# Mutations in a nanobody designed against acylphosphatase

The target is acylphosphatase from Braconidae.

Target sequence: MQNNIGLDFEVFGRVQGVFFRKYTQKKAEELFIKGWCMNTKEGSVVGRLEGDKQKIEEMKEWLRVTGSPQSSIVDVKFKNEQIIDKINYPNFAIKK

Starting nanobody (VHH), numbered sequentially along the chain: EVQLVESGGGLVQAGGSLRLSCVASGITISDDALAWYRQPPGNERDWVATIVEDDLVYADSVKGRFTVSRDNAKNTLYLQMNSLEPEDTATYYCWDYAHSIWGQGTLVTVSS

Structure prediction before any mutation:
């Protein structure tokens, strides 16, 4: 049985103006994760991840401890995590 | 101080329609990524639909029946629900990704 997971995330810290969304997209593509990410007016990055359970766990770790080279991650929150029947996005998109 | 308040729920017969509203106060939600979730009685909260930029994404179970829209002048997110089925019975919540906040929910009951 396929174990697709969907979840929402928000990353806090120095994560805007440091190519964070571009590196997030690149990492998501590497892990076959679909969804989107977007800068908020409050200085964080939010988004949606949908993909294989094991790849999602790798992505969560990357968002906790790595990020883009110039970023400084203070905190990351994952919400609304659940098993999903299908992937709802065709790619991983950067939103503005 | 920041609040999302859902309204518009109620009892409706199968095949009927309802329009839910989610009004924000203490923040401006224009241009935010926003979503509707629902929690059927005794179950987990399930994703229903998301609006991000001008993109709308719907769960398969509601595609073609539900429509998300927003009115920035009223600081409000809407969910138009048509062709309602008993399986749509749930408390409906709005979610603001940028502020990580939920509303208190509005109950929708669909009877056959």

All structures and binding outcomes described here are computed predictions, not measurements.

## Step 1: V52Q

V52Q is far inferior by the score to the parent, the best design so far, which here is the starting nanobody. Val52 in CDR2 rests against the target's Trp36 and Lys95, whereas the glutamine variant has no reliable predicted pose. A compact nonpolar side chain probably suits the indole ring and the lysine's hydrocarbon stem better than a polar amide does.

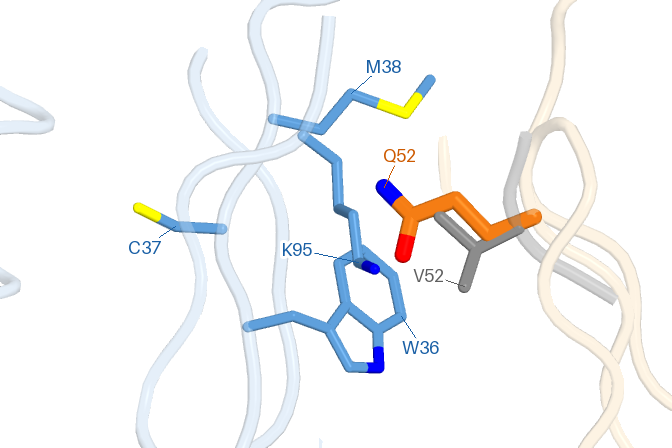
V52Q laid onto the parent's pose near target Trp36, Cys37, Met38 and Lys95, with the old side chain gray, the new one orange and target residues blue. In every panel, a dashed line is a polar contact in that particular model; the text follows the consensus of the predictions, so the two can differ.

## Step 2: T28W

By the score, T28W is inferior. Thr28 in CDR1 forms a backbone hydrogen bond with target Lys41, and with tryptophan the nanobody cannot be placed with confidence. Such a bond needs no particular side chain, so the large ring may instead disturb the loop.

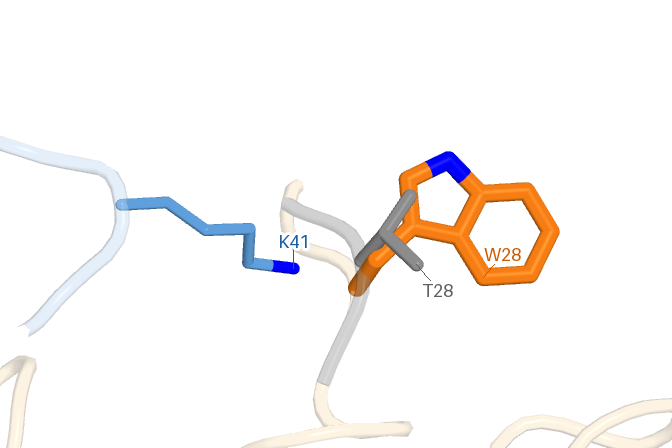
T28W beside target Lys41.

## Step 3: T50W

T50W yields a design that is far inferior by the score. Thr50 in CDR2 only grazes the target's Trp36 and Tyr89, and the mutant has no well-defined binding mode. The space beside these aromatic residues is probably too small for another indole.

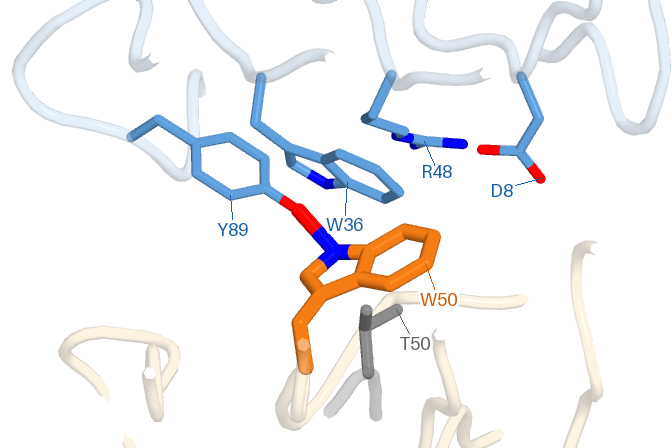
T50W among target Asp8, Trp36, Arg48 and Tyr89.

## Step 4: A98E

The A98E variant is inferior by the score. Ala98 in CDR3 lies against target Thr40, but glutamate leaves the pose uncertain. The longer side chain may crowd this spot, and it could also bring negative charge close to target Glu42.

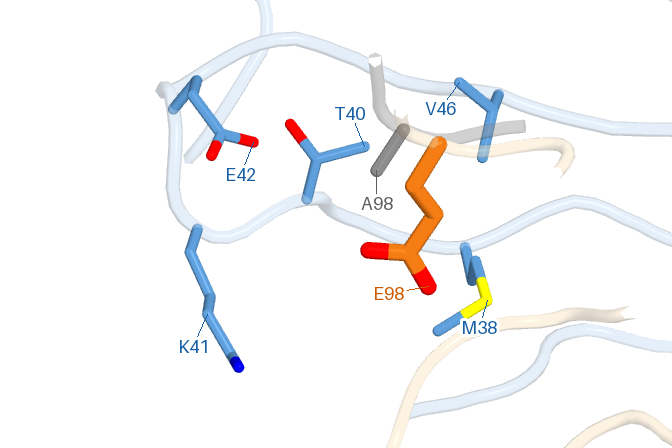
A98E with target Met38, Thr40, Lys41, Glu42 and Val46.

## Step 5: V57M

V57M also proves inferior by the score. Val57 in CDR2 packs against target Tyr89, while the methionine variant gives no dependable complex. Both side chains are nonpolar and can pack against an aromatic ring, so the contacts do not explain the decline.

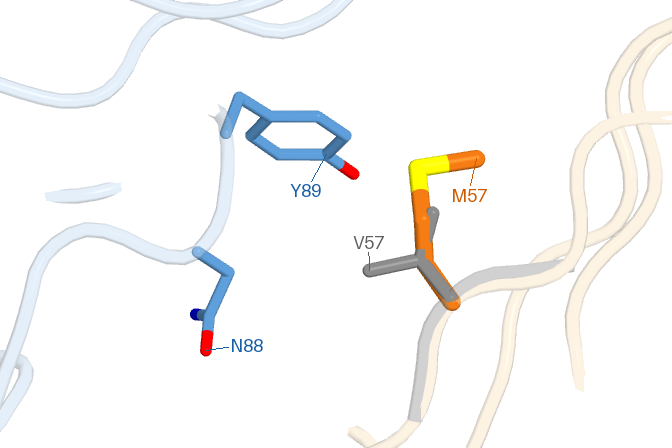
V57M near target Asn88 and Tyr89.

## Step 6: A98L

With A98L, the design is inferior by the score. Leucine replaces the methyl group that meets target Thr40, and again no clear pose emerges. Since a charged and a nonpolar replacement both fare poorly, limited room is the simplest inference at binder position 98.

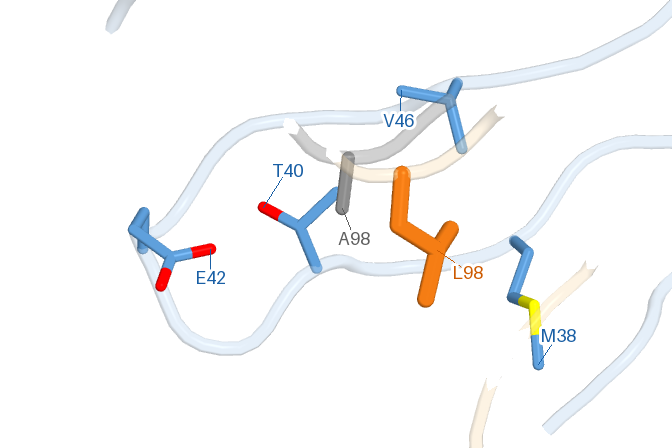
A98L with target Met38, Thr40, Glu42 and Val46.

## Step 7: D55R

Relative to the parent, D55R is inferior by the score. Asp55 in CDR2 forms a salt bridge with target Lys95, and the arginine variant is not confidently docked. Placing a positive charge beside that lysine plausibly turns attraction into repulsion.

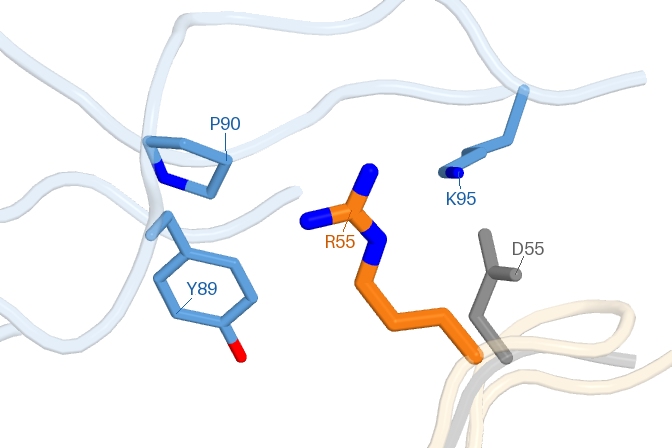
D55R near target Tyr89, Pro90 and Lys95.

## Step 8: V57W

V57W is about level with the parent by the score and is not kept. Where valine meets target Tyr89, tryptophan also reaches Trp36 and Lys95. Binder Thr50 now packs against target Trp36, and binder Asp55 against target Lys95. The wider contact brings no predicted benefit, but it suggests that size alone was not the problem with methionine.

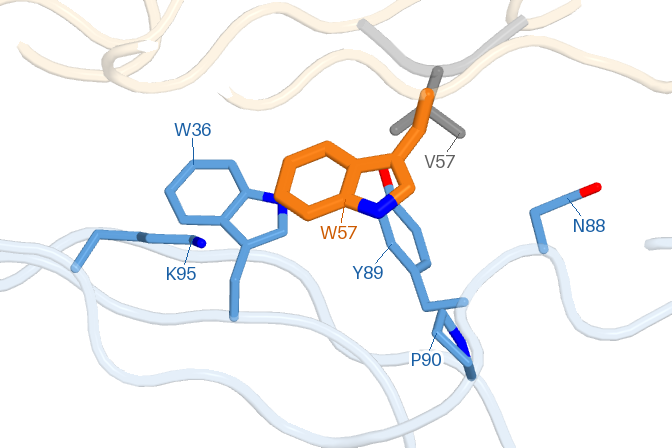
V57W with target Trp36, Asn88, Tyr89, Pro90 and Lys95.

## Step 9: W95T

By the score, W95T is far inferior. The binder's Trp95, in CDR3, hydrogen-bonds to target Asp8 and lies against target Lys79, both on strands. The threonine variant has no trustworthy pose. Threonine can donate a hydrogen bond, but it is probably too short to replace either the indole's reach or its packing surface.

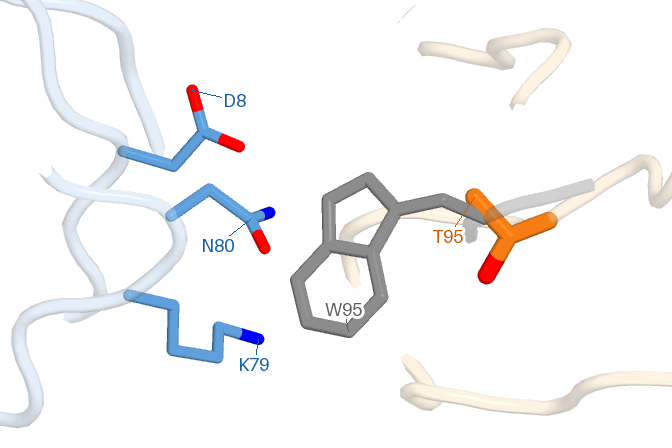
W95T near target Asp8, Lys79 and Asn80.

## Step 10: D55Q

D55Q is superior by the score and becomes the new parent. The salt bridge to target Lys95 gives way to a hydrogen bond with the same lysine, and Gln55 also packs against target Tyr89. Elsewhere, binder Val57 gains contact with target Asn88, and binder Ser100 with target Lys79.

Negative charge is therefore dispensable here in the predictions. The longer, neutral glutamine may do better because it serves both the lysine and the tyrosine, without the repulsion inferred for arginine.

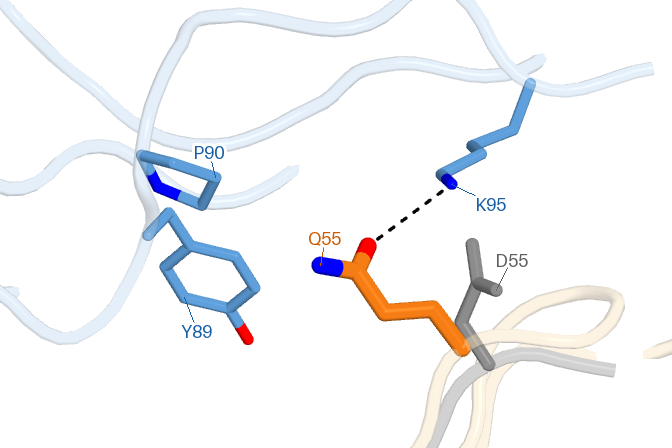
D55Q near target Tyr89, Pro90 and Lys95.

## Step 11: W95T

Repeated on the D55Q parent, W95T is inferior by the score. The hydrogen bond from binder Trp95 to target Asp8 disappears, and threonine makes no lasting contact of its own. Binder His99 gains packing against target Glu42, and binder Ser100 a hydrogen bond to target Lys79, but these apparently do not compensate. Tryptophan is favored in both backgrounds.

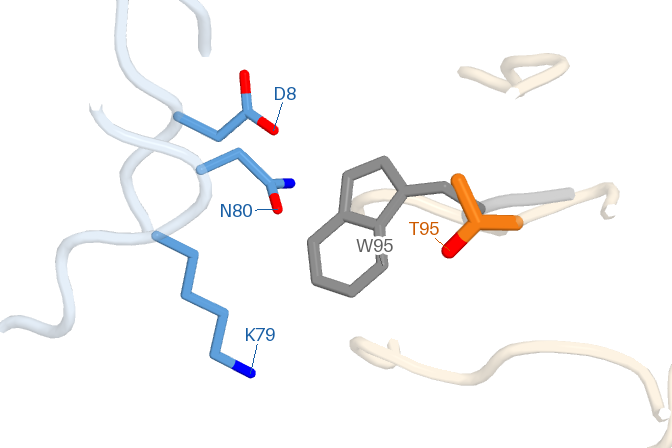
W95T in the D55Q background, near target Asp8, Lys79 and Asn80.

## Step 12: D32E

D32E leaves the score essentially unchanged and is not adopted. In this parent, Asp32 of CDR1 only brushes target Lys41, and glutamate has no persistent target contact. Binder Asp31 picks up packing and a salt bridge with that lysine, while binder Ala33 gains contact with target Met38. Lengthening the acid thus rearranges local contacts without a net predicted gain.

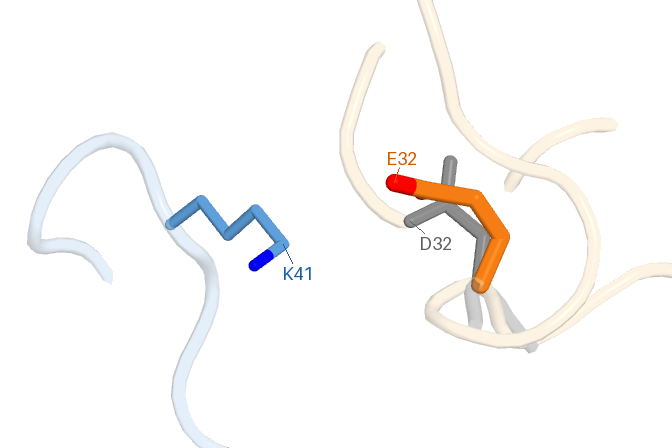
D32E beside target Lys41.

## Step 13: E53D

The score barely distinguishes E53D from the parent, which is retained. At this CDR2 position, both acids pack against target Lys95 and hydrogen-bond to the backbone of target Lys96. The preserved contacts suggest that either length suits the target's basic C-terminal end.

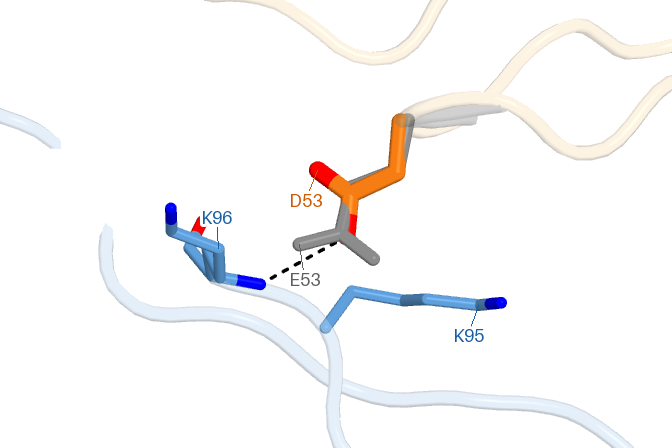
E53D with target Lys95 and Lys96.

## Step 14: V52N

V52N is far inferior by the score. The parent's valine packs against target Trp36 and Lys95, but the asparagine variant settles into no convincing pose. Asparagine is close to valine in size, so this result, together with V52Q, points to polarity or the loss of valine's branched shape more than to bulk.

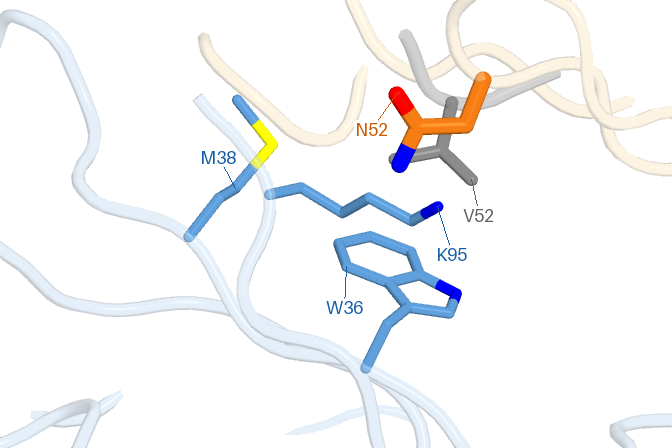
V52N near target Trp36, Met38 and Lys95.

## Step 15: T28V

T28V is comparable to the parent by the score and is not carried forward. The backbone hydrogen bond with target Lys41 is lost, and valine makes no consistent contact. Binder Asp31 instead packs and forms a salt bridge with that lysine, and binder His99 packs against target Glu42. Position 28 seems to tolerate a residue of threonine's size, unlike tryptophan.

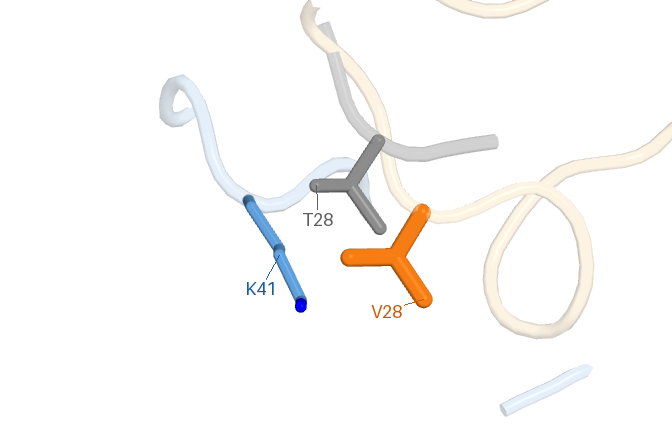
T28V beside target Lys41.

## Step 16: D32T

By the score, D32T is far superior, and it joins D55Q in the parent. A marginal contact with target Lys41 is exchanged for an equally marginal one with target Met38, while binder Asp31 gains packing and a salt bridge with the lysine.

That bridge also appears with D32E and T28V, neither of which improves the design, so the contacts alone do not explain the large gain. Removing a poorly paired charge or altering the shape of CDR1 may contribute.

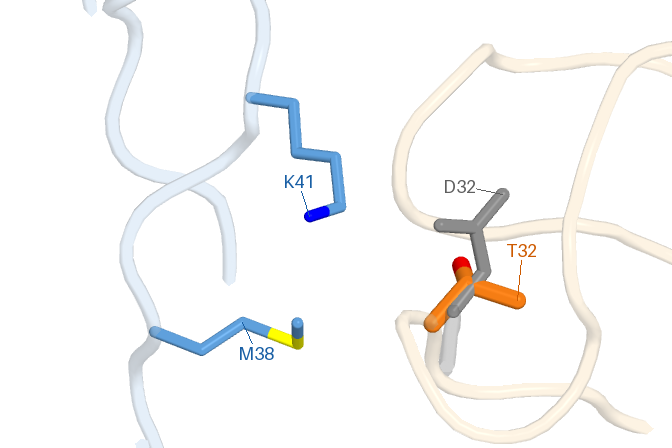
D32T near target Met38 and Lys41.

## Step 17: Y58I

The Y58I variant is inferior by the score, so the parent stands. Tyr58 in CDR2 lightly touches target Asn88, whereas isoleucine has no stable target contact. The neighboring binder Val57 also loses its packing against that asparagine, which suggests that the tyrosine helps to position this stretch of the nanobody.

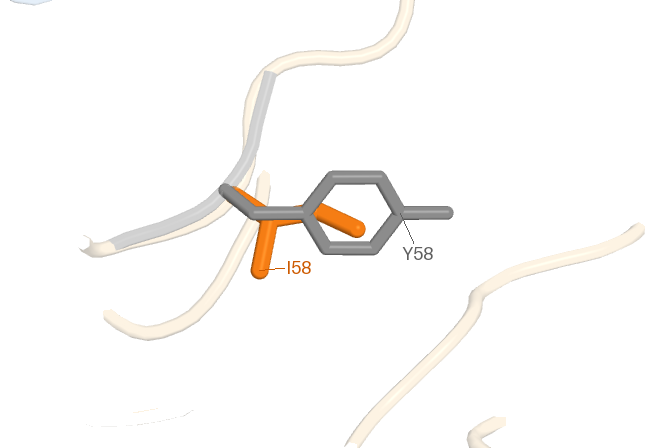
Y58I, with no target residue close enough to be drawn.

## Final design and what the predictions favor

The best design carries D32T + D55Q. It is far superior to the starting nanobody by the score, and its interface is predicted with moderate confidence.

Final sequence: EVQLVESGGGLVQAGGSLRLSCVASGITISDTALAWYRQPPGNERDWVATIVEDQLVYADSVKGRFTVSRDNAKNTLYLQMNSLEPEDTATYYCWDYAHSIWGQGTLVTVSS

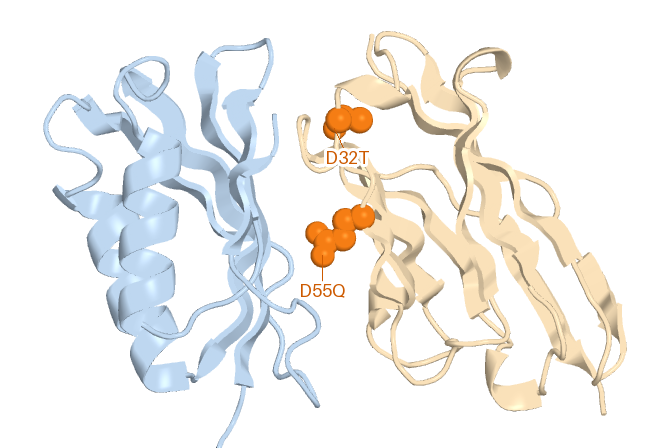
The whole final complex, with the target pale blue, the binder pale orange and the side chains that differ from the start as orange spheres.

In CDR2, the predictions favor a compact nonpolar Val52 against target Trp36 and Lys95, and a neutral hydrogen-bonding Gln55 spanning target Tyr89 and Lys95. Either acid serves at binder position 53, beside target Lys95 and Lys96. Binder position 57 accepts valine or tryptophan against target Tyr89, with tyrosine preferred to isoleucine at 58.

In CDR3, they favor the large hydrogen-bond donor Trp95 for target Asp8 and Lys79, and a small residue at 98. In CDR1, threonine is preferred to either acid at 32, with binder Asp31 pairing with target Lys41.

Other modelled contacts are untested by mutation. Binder Ala33 and Tyr97 meet target Trp36, and binder His99 hydrogen-bonds to target Glu42. Framework residues Arg45, Trp47, Asp60 and Trp102 engage target Gln82, Asn88, Lys86 and Asn80, respectively.

On the binder, the predictions disfavor polar amides at 52, positive charge at 55, methionine at 57, threonine at 95 and added bulk at 28, 50 or 98.